Client: A tryptophan in a loop stands out on this target, a DUF427 domain-containing protein from Goekera deserti. I have a nanobody to start from, and I number each chain sequentially, without an antibody scheme.

The target is: MTTARWNGTVIAESDDIVTVEGNAYFPRESVVGDVLRPSATTSHCPWKGEASYFSLEVDGKTNTDAVWTYDAPKDAAAEITGRLAFWKGVEVS

The starting nanobody is: QVQLVESGGGLVQAGGSLRLSCAASGSLSNVNAMGWYRQAPGKQRELVAAINSNGHAVYADSVKGRFTLSRDNAKNTVYLQMNSLKPEDTAVYYCNVRVYYNYWGQGTQVTVSS

The predicted pose of the binder on its target:
């Protein structure tokens, strides 16, 4: 069982993790509660493609762009399609 | 196990500059995010700047335009160039590296006098 926490609150947990570049990629459905907020932020990775971002909102606090996903990755990254990775102080354990 | 060594802190006059560096060593494969957090006395640790494995960099609003994060992937080293320093930048600055778990350095003190 792999768990993602922010500020002590569990925001995702799953046994179904794909690890790429040291990032634990969680299934979208493993998110605990309504914590994801839409974001217009994107970034480009040469081999994975275009990442889209979500912000986290937990207990009235916001962690802007703390979550990313690849909804249409390049072929080499197909295994992470639609999964969520966390950064910006989100603890994975 | 990952070891982090921060350097470059110290005492500086307001308006001055400092450059922090953080070298990551140990079992380093797939280092995907590196950055800096800071903690002033009596305050929570806050993000200063970080860059992820997608090449996306973020900065705290209070440091935008003054601080620049850079990364040397060959050396697993991240740098924080801090210009136009203000007394409110006084804090212990911590390097953070993510290799699956988050790893933290011991911290380096930055003090900005008026």
């Amino acid at each position: 069982m792999t768990t993602a926490r922010w500020n002590g609150t569990v925001i995702a947990e799953s046994d179904d993790i794909v690890t790429v570049e040291g990032n634990a990629y969680f299934p979208r459905e493993s998110v605990v509660g309504d914590v994801l907020r839409p974001s217009a932020t994107t970034s480009h990775c040469p081999w994975k493609g275009e990442a889209s971002y979500f912000s986290l909102e937990v207990d009235g606090k916001t962690n802007t762009d703390a979550v990313w996903t690849y909804d249409a990755p390049k072929d080499a990254a197909a295994e992470i399609t639609g999964r969520l990775a966390f950064w910006k102080g989100v603890e994975v354990s | 196990q990952v070891q982090l060594v921060e350097s470059g802190g110290g005492l500086v006059q307001a308006g001055g500059s400092l450059r922090l560096s953080c070298a990551a060593s140990g079992s380093l494969s797939n280092v995907n995010a590196m950055g800096w957090y800071r903690q002033a006395p009596g305050k929570q640790r806050e993000l200063v700047a970080a860059i992820n494995s997608n090449g996306h960099a973020v900065y705290a609003d209070s440091v935008k335009g003054r601080f620049t994060l850079s990364r040397d992937n060959a050396k697993n080293t991240v740098y924080l160039q801090m210009n136009s320093l203000k007394p409110e930048d006084t804090a212990v600055y911590y390097c953070n590296v993510r290799v699956y778990y988050n790893y933290w350095g011991q911290g380096t003190q930055v003090t900005v006098s008026s």

Consultant: Every structure and outcome I describe is a computed prediction, untested by experiment. The starting design has no reliably placed binding mode. Each mutant is built on the best design so far and compared with it.

Client: Summarise the predicted binding consequence of G55Y, in the binder's CDR2.

Consultant: Essentially unaltered binding. Neither version settles convincingly on the target, so I can assign the new ring no partner. The glycine stays.

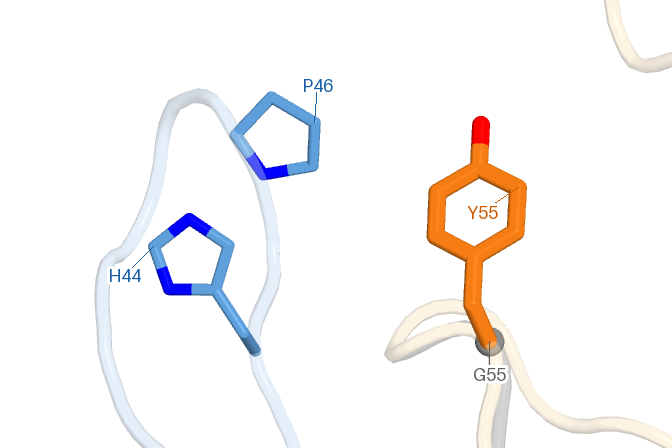
G55Y is shown with the old residue in gray, the new one in orange, and target His44 and Pro46 in blue. Throughout, dashed lines are the polar contacts of just the one model drawn; some don't hold up in repeat predictions, and the text doesn't count them.

Client: Is N52E, also in CDR2, an upgrade?

Consultant: No, a predicted downgrade. Glutamate adds length and a negative charge, but with the placement still uncertain, no contact explains the loss.

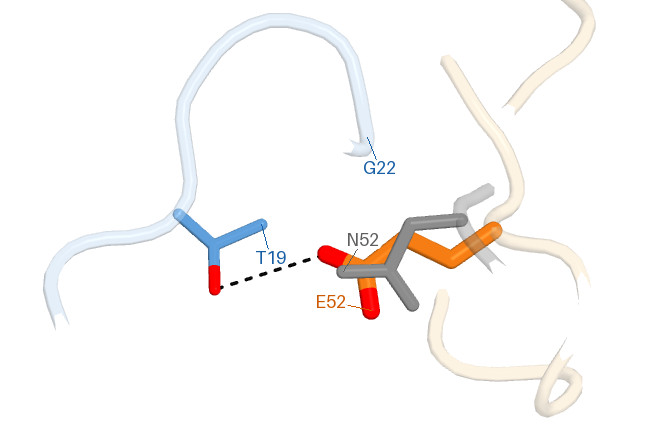
N52E appears with target Thr19 and Gly22, the old binder overlaid on the new pose.

Client: Would N30Q, in CDR1, hurt the binder's grip?

Consultant: No, binding is expected to hold steady. The edit only lengthens an amide side chain, and the docking remains unresolved, so it is not kept.

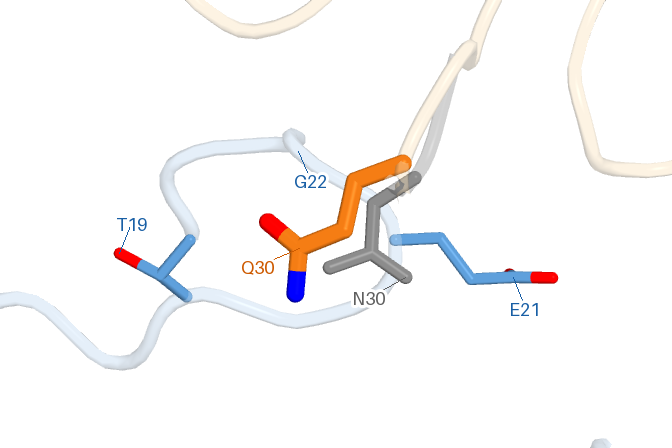
N30Q is drawn with target Thr19, Glu21 and Gly22.

Client: Do N30Y in CDR1 and N52S and H56R in CDR2 together leave affinity intact?

Consultant: No, predicted affinity drops. There is no trustworthy interface before or after, and I cannot separate the three edits.

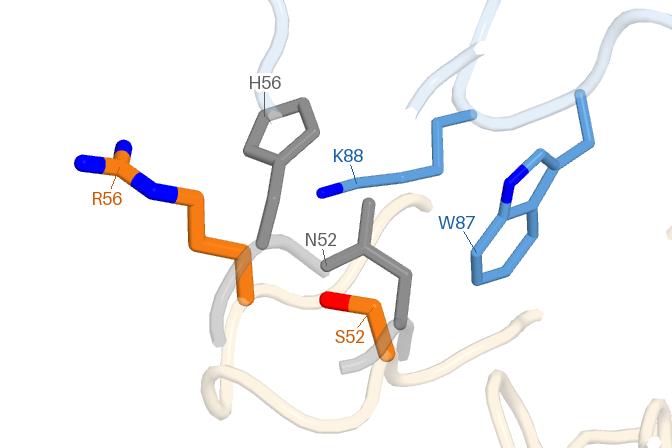
H56R and N52S appear with target Trp87 and Lys88, the old binder overlaid on the new pose.

Client: Sum up the effect of V31Y, at a CDR1 valine with no assignable contacts.

Consultant: Enhanced binding is predicted, and this becomes the best design so far. The binder now has a defined position, with its Tyr31 making a backbone-to-backbone hydrogen bond to target Glu21. That bond does not use the ring, so tyrosine may help indirectly, by shaping the loop.

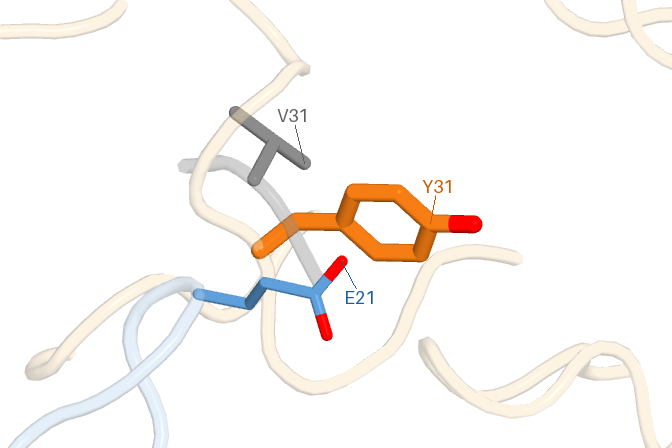
V31Y is shown beside target Glu21.

Client: Next come N54L, R98Y and V99I. Binder Asn54 hydrogen-bonds to target Lys48, Tyr53 and Tyr70 and rests against Trp68. In CDR3, Arg98 bonds to the target's Val90 backbone and touches its Val92, while binder Val99 grazes target Gly22. Is this an upgrade?

Consultant: No, more of a sidegrade in the predictions, and it is not kept. The binder docks differently, its Tyr98 bonding to target Ser43 and Tyr70 and lying against Ser43, His44 and Cys45. Binder Leu54 and Ile99 find no lasting partners. The new contacts may roughly offset those lost.

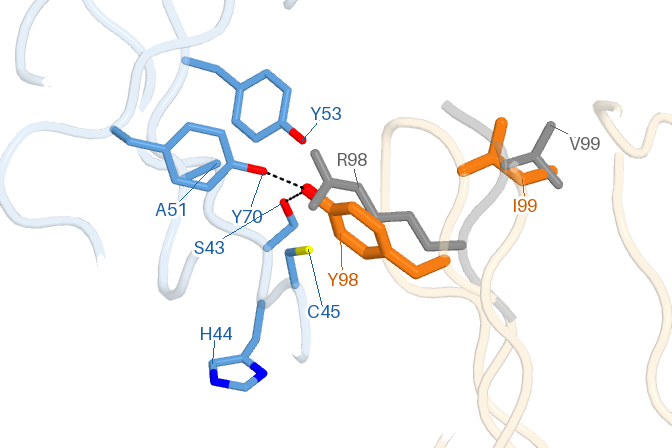
R98Y and V99I appear with target Ser43, His44, Cys45 and Tyr70, the old binder overlaid on the new pose.

Client: Would G55Y, H56Y and V99A hurt the grip? Binder Gly55 has no stable contact, His56 sits against target Thr41, Ser43, Tyr53 and Trp87, and binder Val99 just brushes target Gly22.

Consultant: No, they are predicted to improve it, and all three carry forward. Binder Tyr56 keeps the histidine's partners and adds packing and a hydrogen bond with target Asp65. Binder Tyr55 covers target Cys45 and Pro46, while the alanine remains marginal. Binder Ser53 and Asn54 gain backbone hydrogen bonds, though its Tyr31 and Asn32 lose bonds. Tyrosine's longer reach at 56 is a plausible reason, but no edit is isolated here.

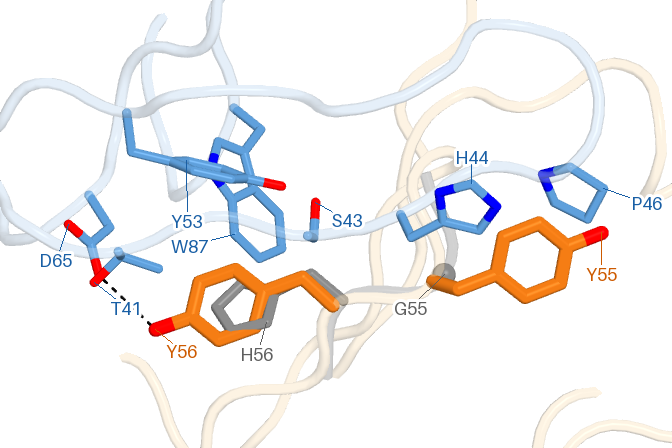
H56Y and G55Y are drawn with target Thr41, Ser43, Pro46, Tyr53, Asp65 and Trp87.

Client: Does Y55D, removing that ring from target Cys45 and Pro46, leave affinity intact?

Consultant: Yes, computed affinity is about the same. Binder Asp55 makes no persistent contact, and its neighbours Ser53 and Asn54 lose their new backbone bonds. This suggests the ring's packing contributes little. With nothing gained, the tyrosine stays.

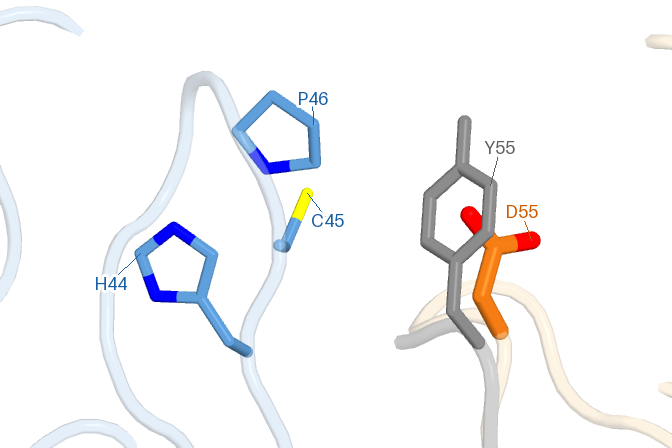
Y55D is shown with target His44, Cys45 and Pro46.

Client: Binder Asn52 hydrogen-bonds to target Tyr53 and nestles against Trp68 and Trp87. Summarise the consequence of N52T.

Consultant: Greatly reduced binding is predicted, and the binder loses its defined position. Threonine is also small and polar, but it branches near the backbone and probably cannot reproduce the amide's reach and fit among those rings.

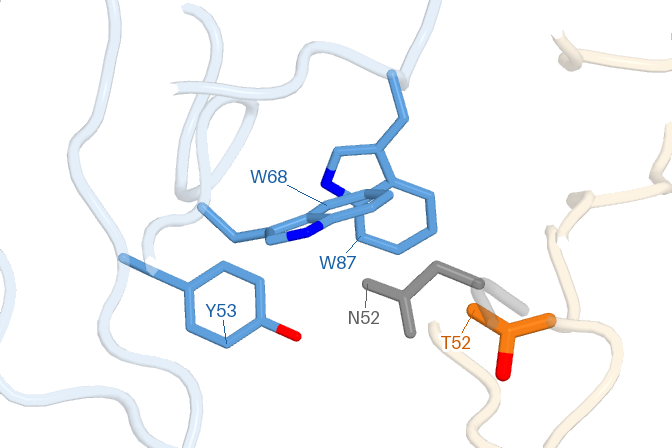
N52T is overlaid on the earlier pose, with target Tyr53, Trp68 and Trp87.

Client: Is N54Y with Y56F an upgrade? Binder Asn54 bonds to target Ser43, Lys48, Tyr53 and Tyr70, and binder Tyr56 to target Asp65.

Consultant: No, a large predicted downgrade, with no dependable docking. A bulky ring may not fit the asparagine's polar network, and phenylalanine lacks tyrosine's hydrogen-bonding hydroxyl. Either or both could be responsible.

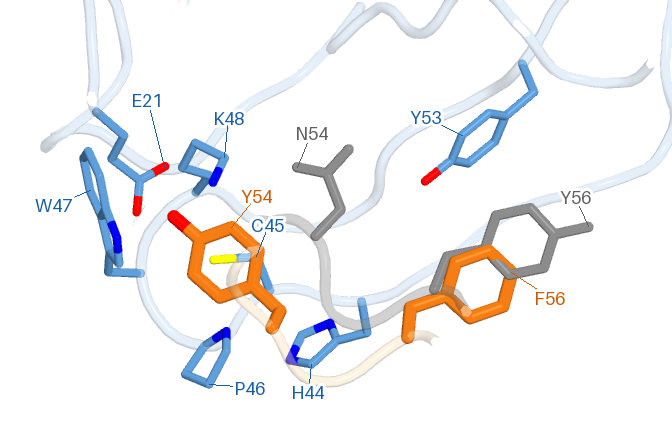
N54Y and Y56F are overlaid on the earlier pose, with target residues including His44, Trp47, Lys48 and Tyr53.

Client: Would S29F and M34R weaken the grip? Neither CDR1 residue has a regular partner on the target.

Consultant: No, the modelled grip improves, and both join the best design so far. Yet neither new side chain makes a steady contact. Binder Asn32 even loses target Asn23, and binder Ala33 eases away from target Trp87. The contacts do not explain this gain.

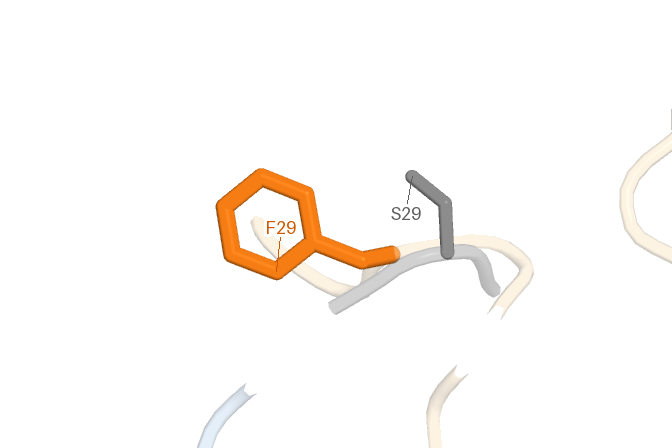
S29F is shown with no target residue near enough to draw.

Client: Do Y56V, R98N and N102D preserve affinity? Binder Tyr56 spans target residues including Asp65 and Trp87. In CDR3, Arg98 bonds to the backbone of target Phe86 and Val90, and binder Asn102 to target Glu91 and the Val90 backbone.

Consultant: No, predicted affinity drops sharply, and no clear binding mode remains. Valine offers less surface, asparagine lacks arginine's reach, and aspartate may repel target Glu91. Their shares are unknown.

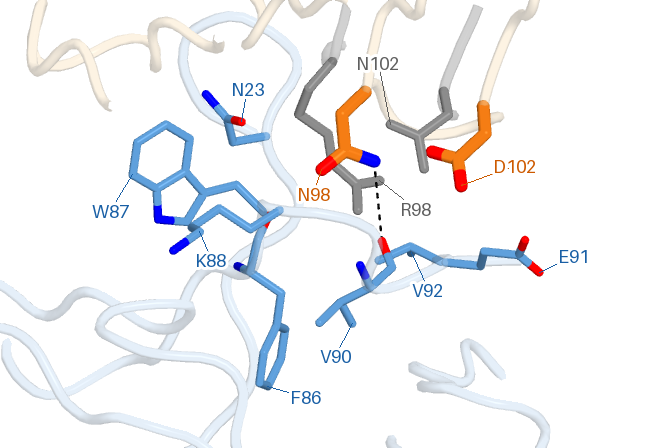
R98N and N102D appear with target Phe86, Val90, Glu91 and Val92.

Client: Sum up N52E, Y55D and N102S. The old residues meet, respectively, the target's Tyr53, Trp68 and Trp87, its Cys45 and Pro46, and its Val90 and Glu91.

Consultant: Much weaker predicted binding, with the placement unresolved. Y55D alone is tolerated in an earlier design, so suspicion falls more on putting a charge among the aromatic rings, or on shortening the hydrogen-bonding residue in CDR3.

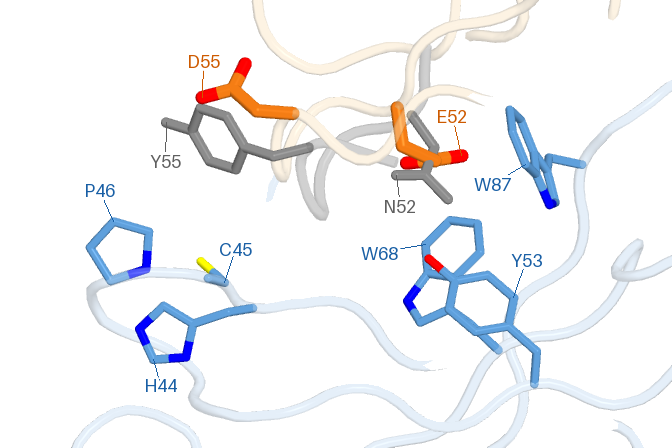
N52E and Y55D are drawn with target Cys45, Pro46, Tyr53, Trp68 and Trp87.

Client: Is N52F with Y56S an upgrade? Both old residues touch target Tyr53 and Trp87.

Consultant: No, a steep computed downgrade, without a credible docked position. Phenylalanine may crowd the asparagine's niche and cannot make its side-chain hydrogen bonds, while serine would give up the tyrosine's broad packing.

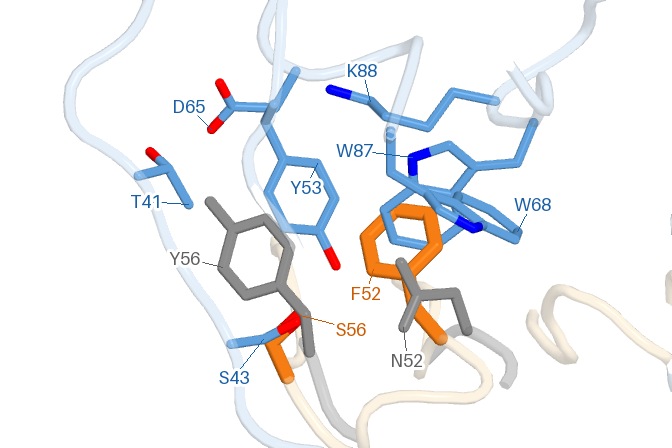
Y56S and N52F are overlaid on the earlier pose, with target Tyr53, Asp65, Trp68 and Trp87.

Client: Binder Ala33, in CDR1, only skims target Trp87. Would A33V hurt the grip?

Consultant: No, it is predicted to improve it greatly, and the edit is kept. Binder Val33 presses against both target Trp68 and Trp87, while binder Phe29 and Ser53 gain packing with target Glu21. Valine's extra methyl groups probably fill a gap beside the tryptophans, burying hydrophobic surface that alanine cannot reach.

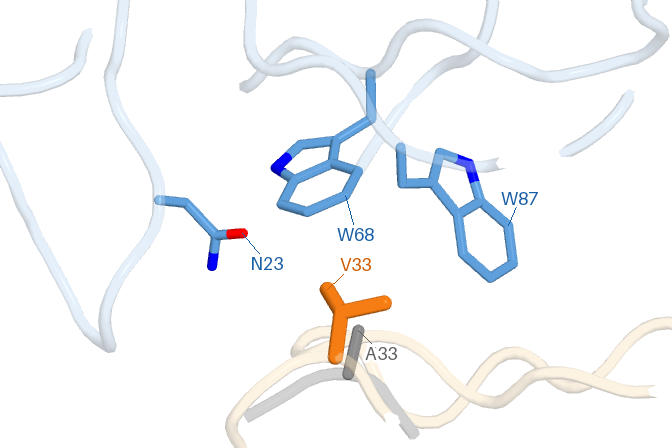
A33V is shown with target Asn23, Trp68 and Trp87.

Client: Binder Phe29 now lies against target Glu21 and Gly22. Does F29N leave affinity intact?

Consultant: No, modelled affinity falls a long way. The asparagine holds no steady contact, and binder Asn102 loses its bond to the target's Val90 backbone. Glycine leaves the target's loop backbone accessible, which may suit a flat ring better than a small amide.

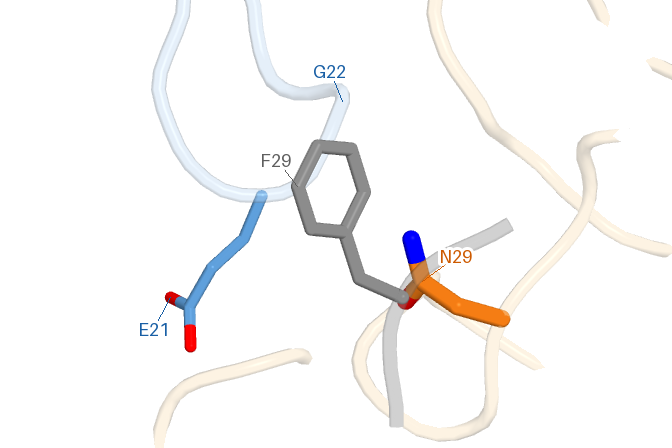
F29N appears beside target Glu21 and Gly22.

Client: Summarise Y55F, V58M and Y101R. In CDR2, Tyr55 contacts target Cys45 and Pro46, and binder Val58 contacts target Trp87 and Lys88. In CDR3, Tyr101 hardly reaches target Val92 and Ser93.

Consultant: Reduced binding is predicted. Binder Phe55 and Met58 keep the same partners, and the arginine only grazes target Val92. Such similar contacts offer no clear explanation.

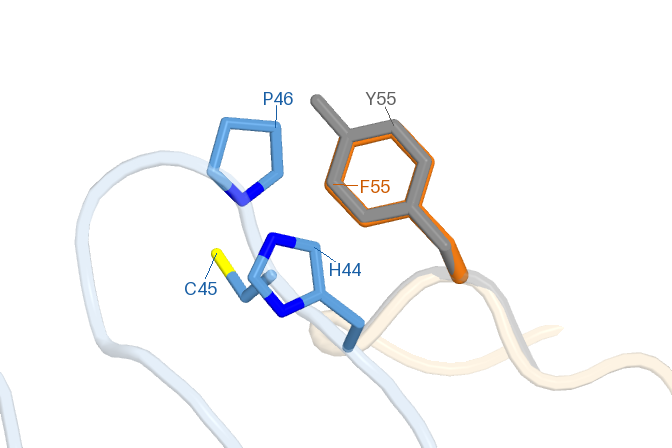
Y55F is drawn with target His44, Cys45 and Pro46.

Client: Is F29Q an upgrade, replacing the ring on target Glu21 and Gly22 with a longer amide?

Consultant: No, a predicted downgrade, though milder than F29N. Glutamine finds no lasting partner either. Binder Tyr31 picks up target Glu21, but binder Val33 loses target Trp68. Both amides cost a contact elsewhere, suggesting that the ring helps seat the whole binder.

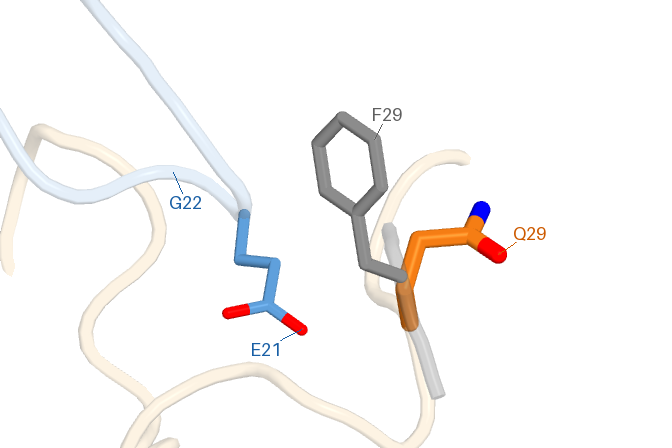
F29Q is shown with target Glu21 and Gly22.

Client: Would S53R, Y100E and Y101M hurt the grip? Binder Ser53 touches target Glu21 and bonds to Asn23 and Lys48. Binder Tyr100 bonds to target Thr2 and Gly22 and leans on Ala24 and Val92. Binder Tyr101 is peripheral.

Consultant: Yes, they are expected to weaken binding severely, leaving no reliable placement. Arginine may be too large for the serine's space, and glutamate would sacrifice aromatic packing, but no single edit can be blamed.

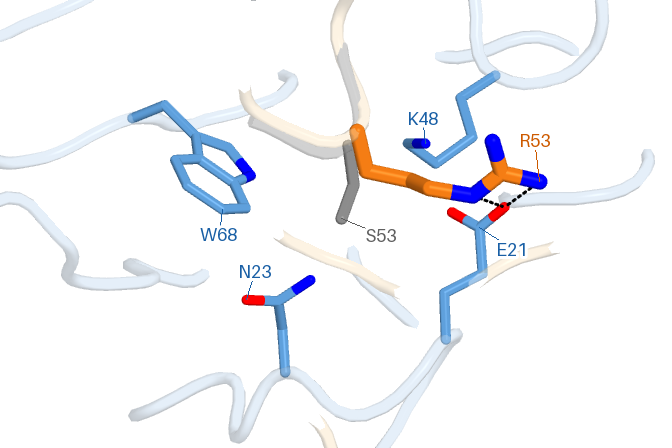
S53R appears with target Glu21, Asn23, Lys48 and Trp68.

Client: Which design is best overall?

Consultant: The one carrying S29F, V31Y, A33V, M34R, G55Y, H56Y and V99A. It is predicted to bind far better than the start, with a confidently modelled interface.

Its sequence is: QVQLVESGGGLVQAGGSLRLSCAASGSLFNYNVRGWYRQAPGKQRELVAAINSNYYAVYADSVKGRFTLSRDNAKNTVYLQMNSLKPEDTAVYYCNVRAYYNYWGQGTQVTVSS

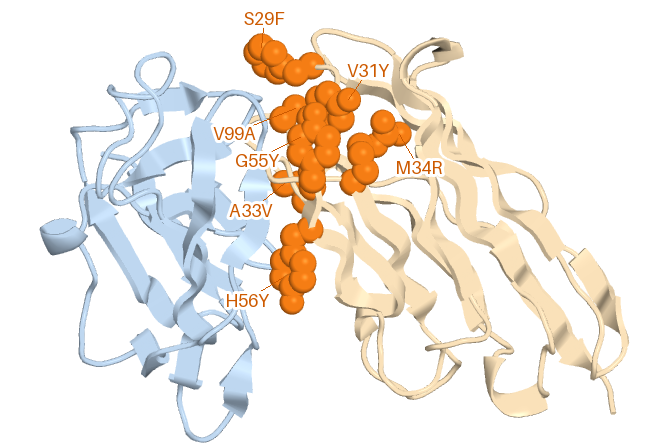
The whole final complex shows the target in pale blue and the binder in pale orange, with side chains that differ from the start as orange spheres.

Client: What does this target want from a binder?

Consultant: The predictions favor a close fit around target Trp87, Trp68 and Tyr53. That means a compact hydrophobic valine at binder position 33 and an asparagine at 52, which both packs and hydrogen-bonds. Once that valine is present, they also favor phenylalanine at binder position 29, against target Glu21 and Gly22. Single edits support these choices, as they do tyrosine at binder position 31, whose role seems indirect.

Contacts and combined edits give less direct support for the rest. In CDR2, the predictions favor small polar residues, Ser53 and Asn54, for hydrogen bonding, and Tyr56 for broad packing and a bond to target Asp65. In CDR3, they favor Arg98 and Asn102 as donors to the target's backbone, and Tyr100 for both packing and bonding. The binder's framework Tyr37 and Leu47, with its Ala50 and Val58, line the target loop from Trp87 to Gly89. Binder position 55 appears more forgiving.

The predictions argue against replacing binder Asn52 or trading its Phe29 for an amide. More tentatively, they discourage bulk at binder positions 53 and 54, small side chains at 56, a shorter residue at 98, and acidic ones at 100 and 102.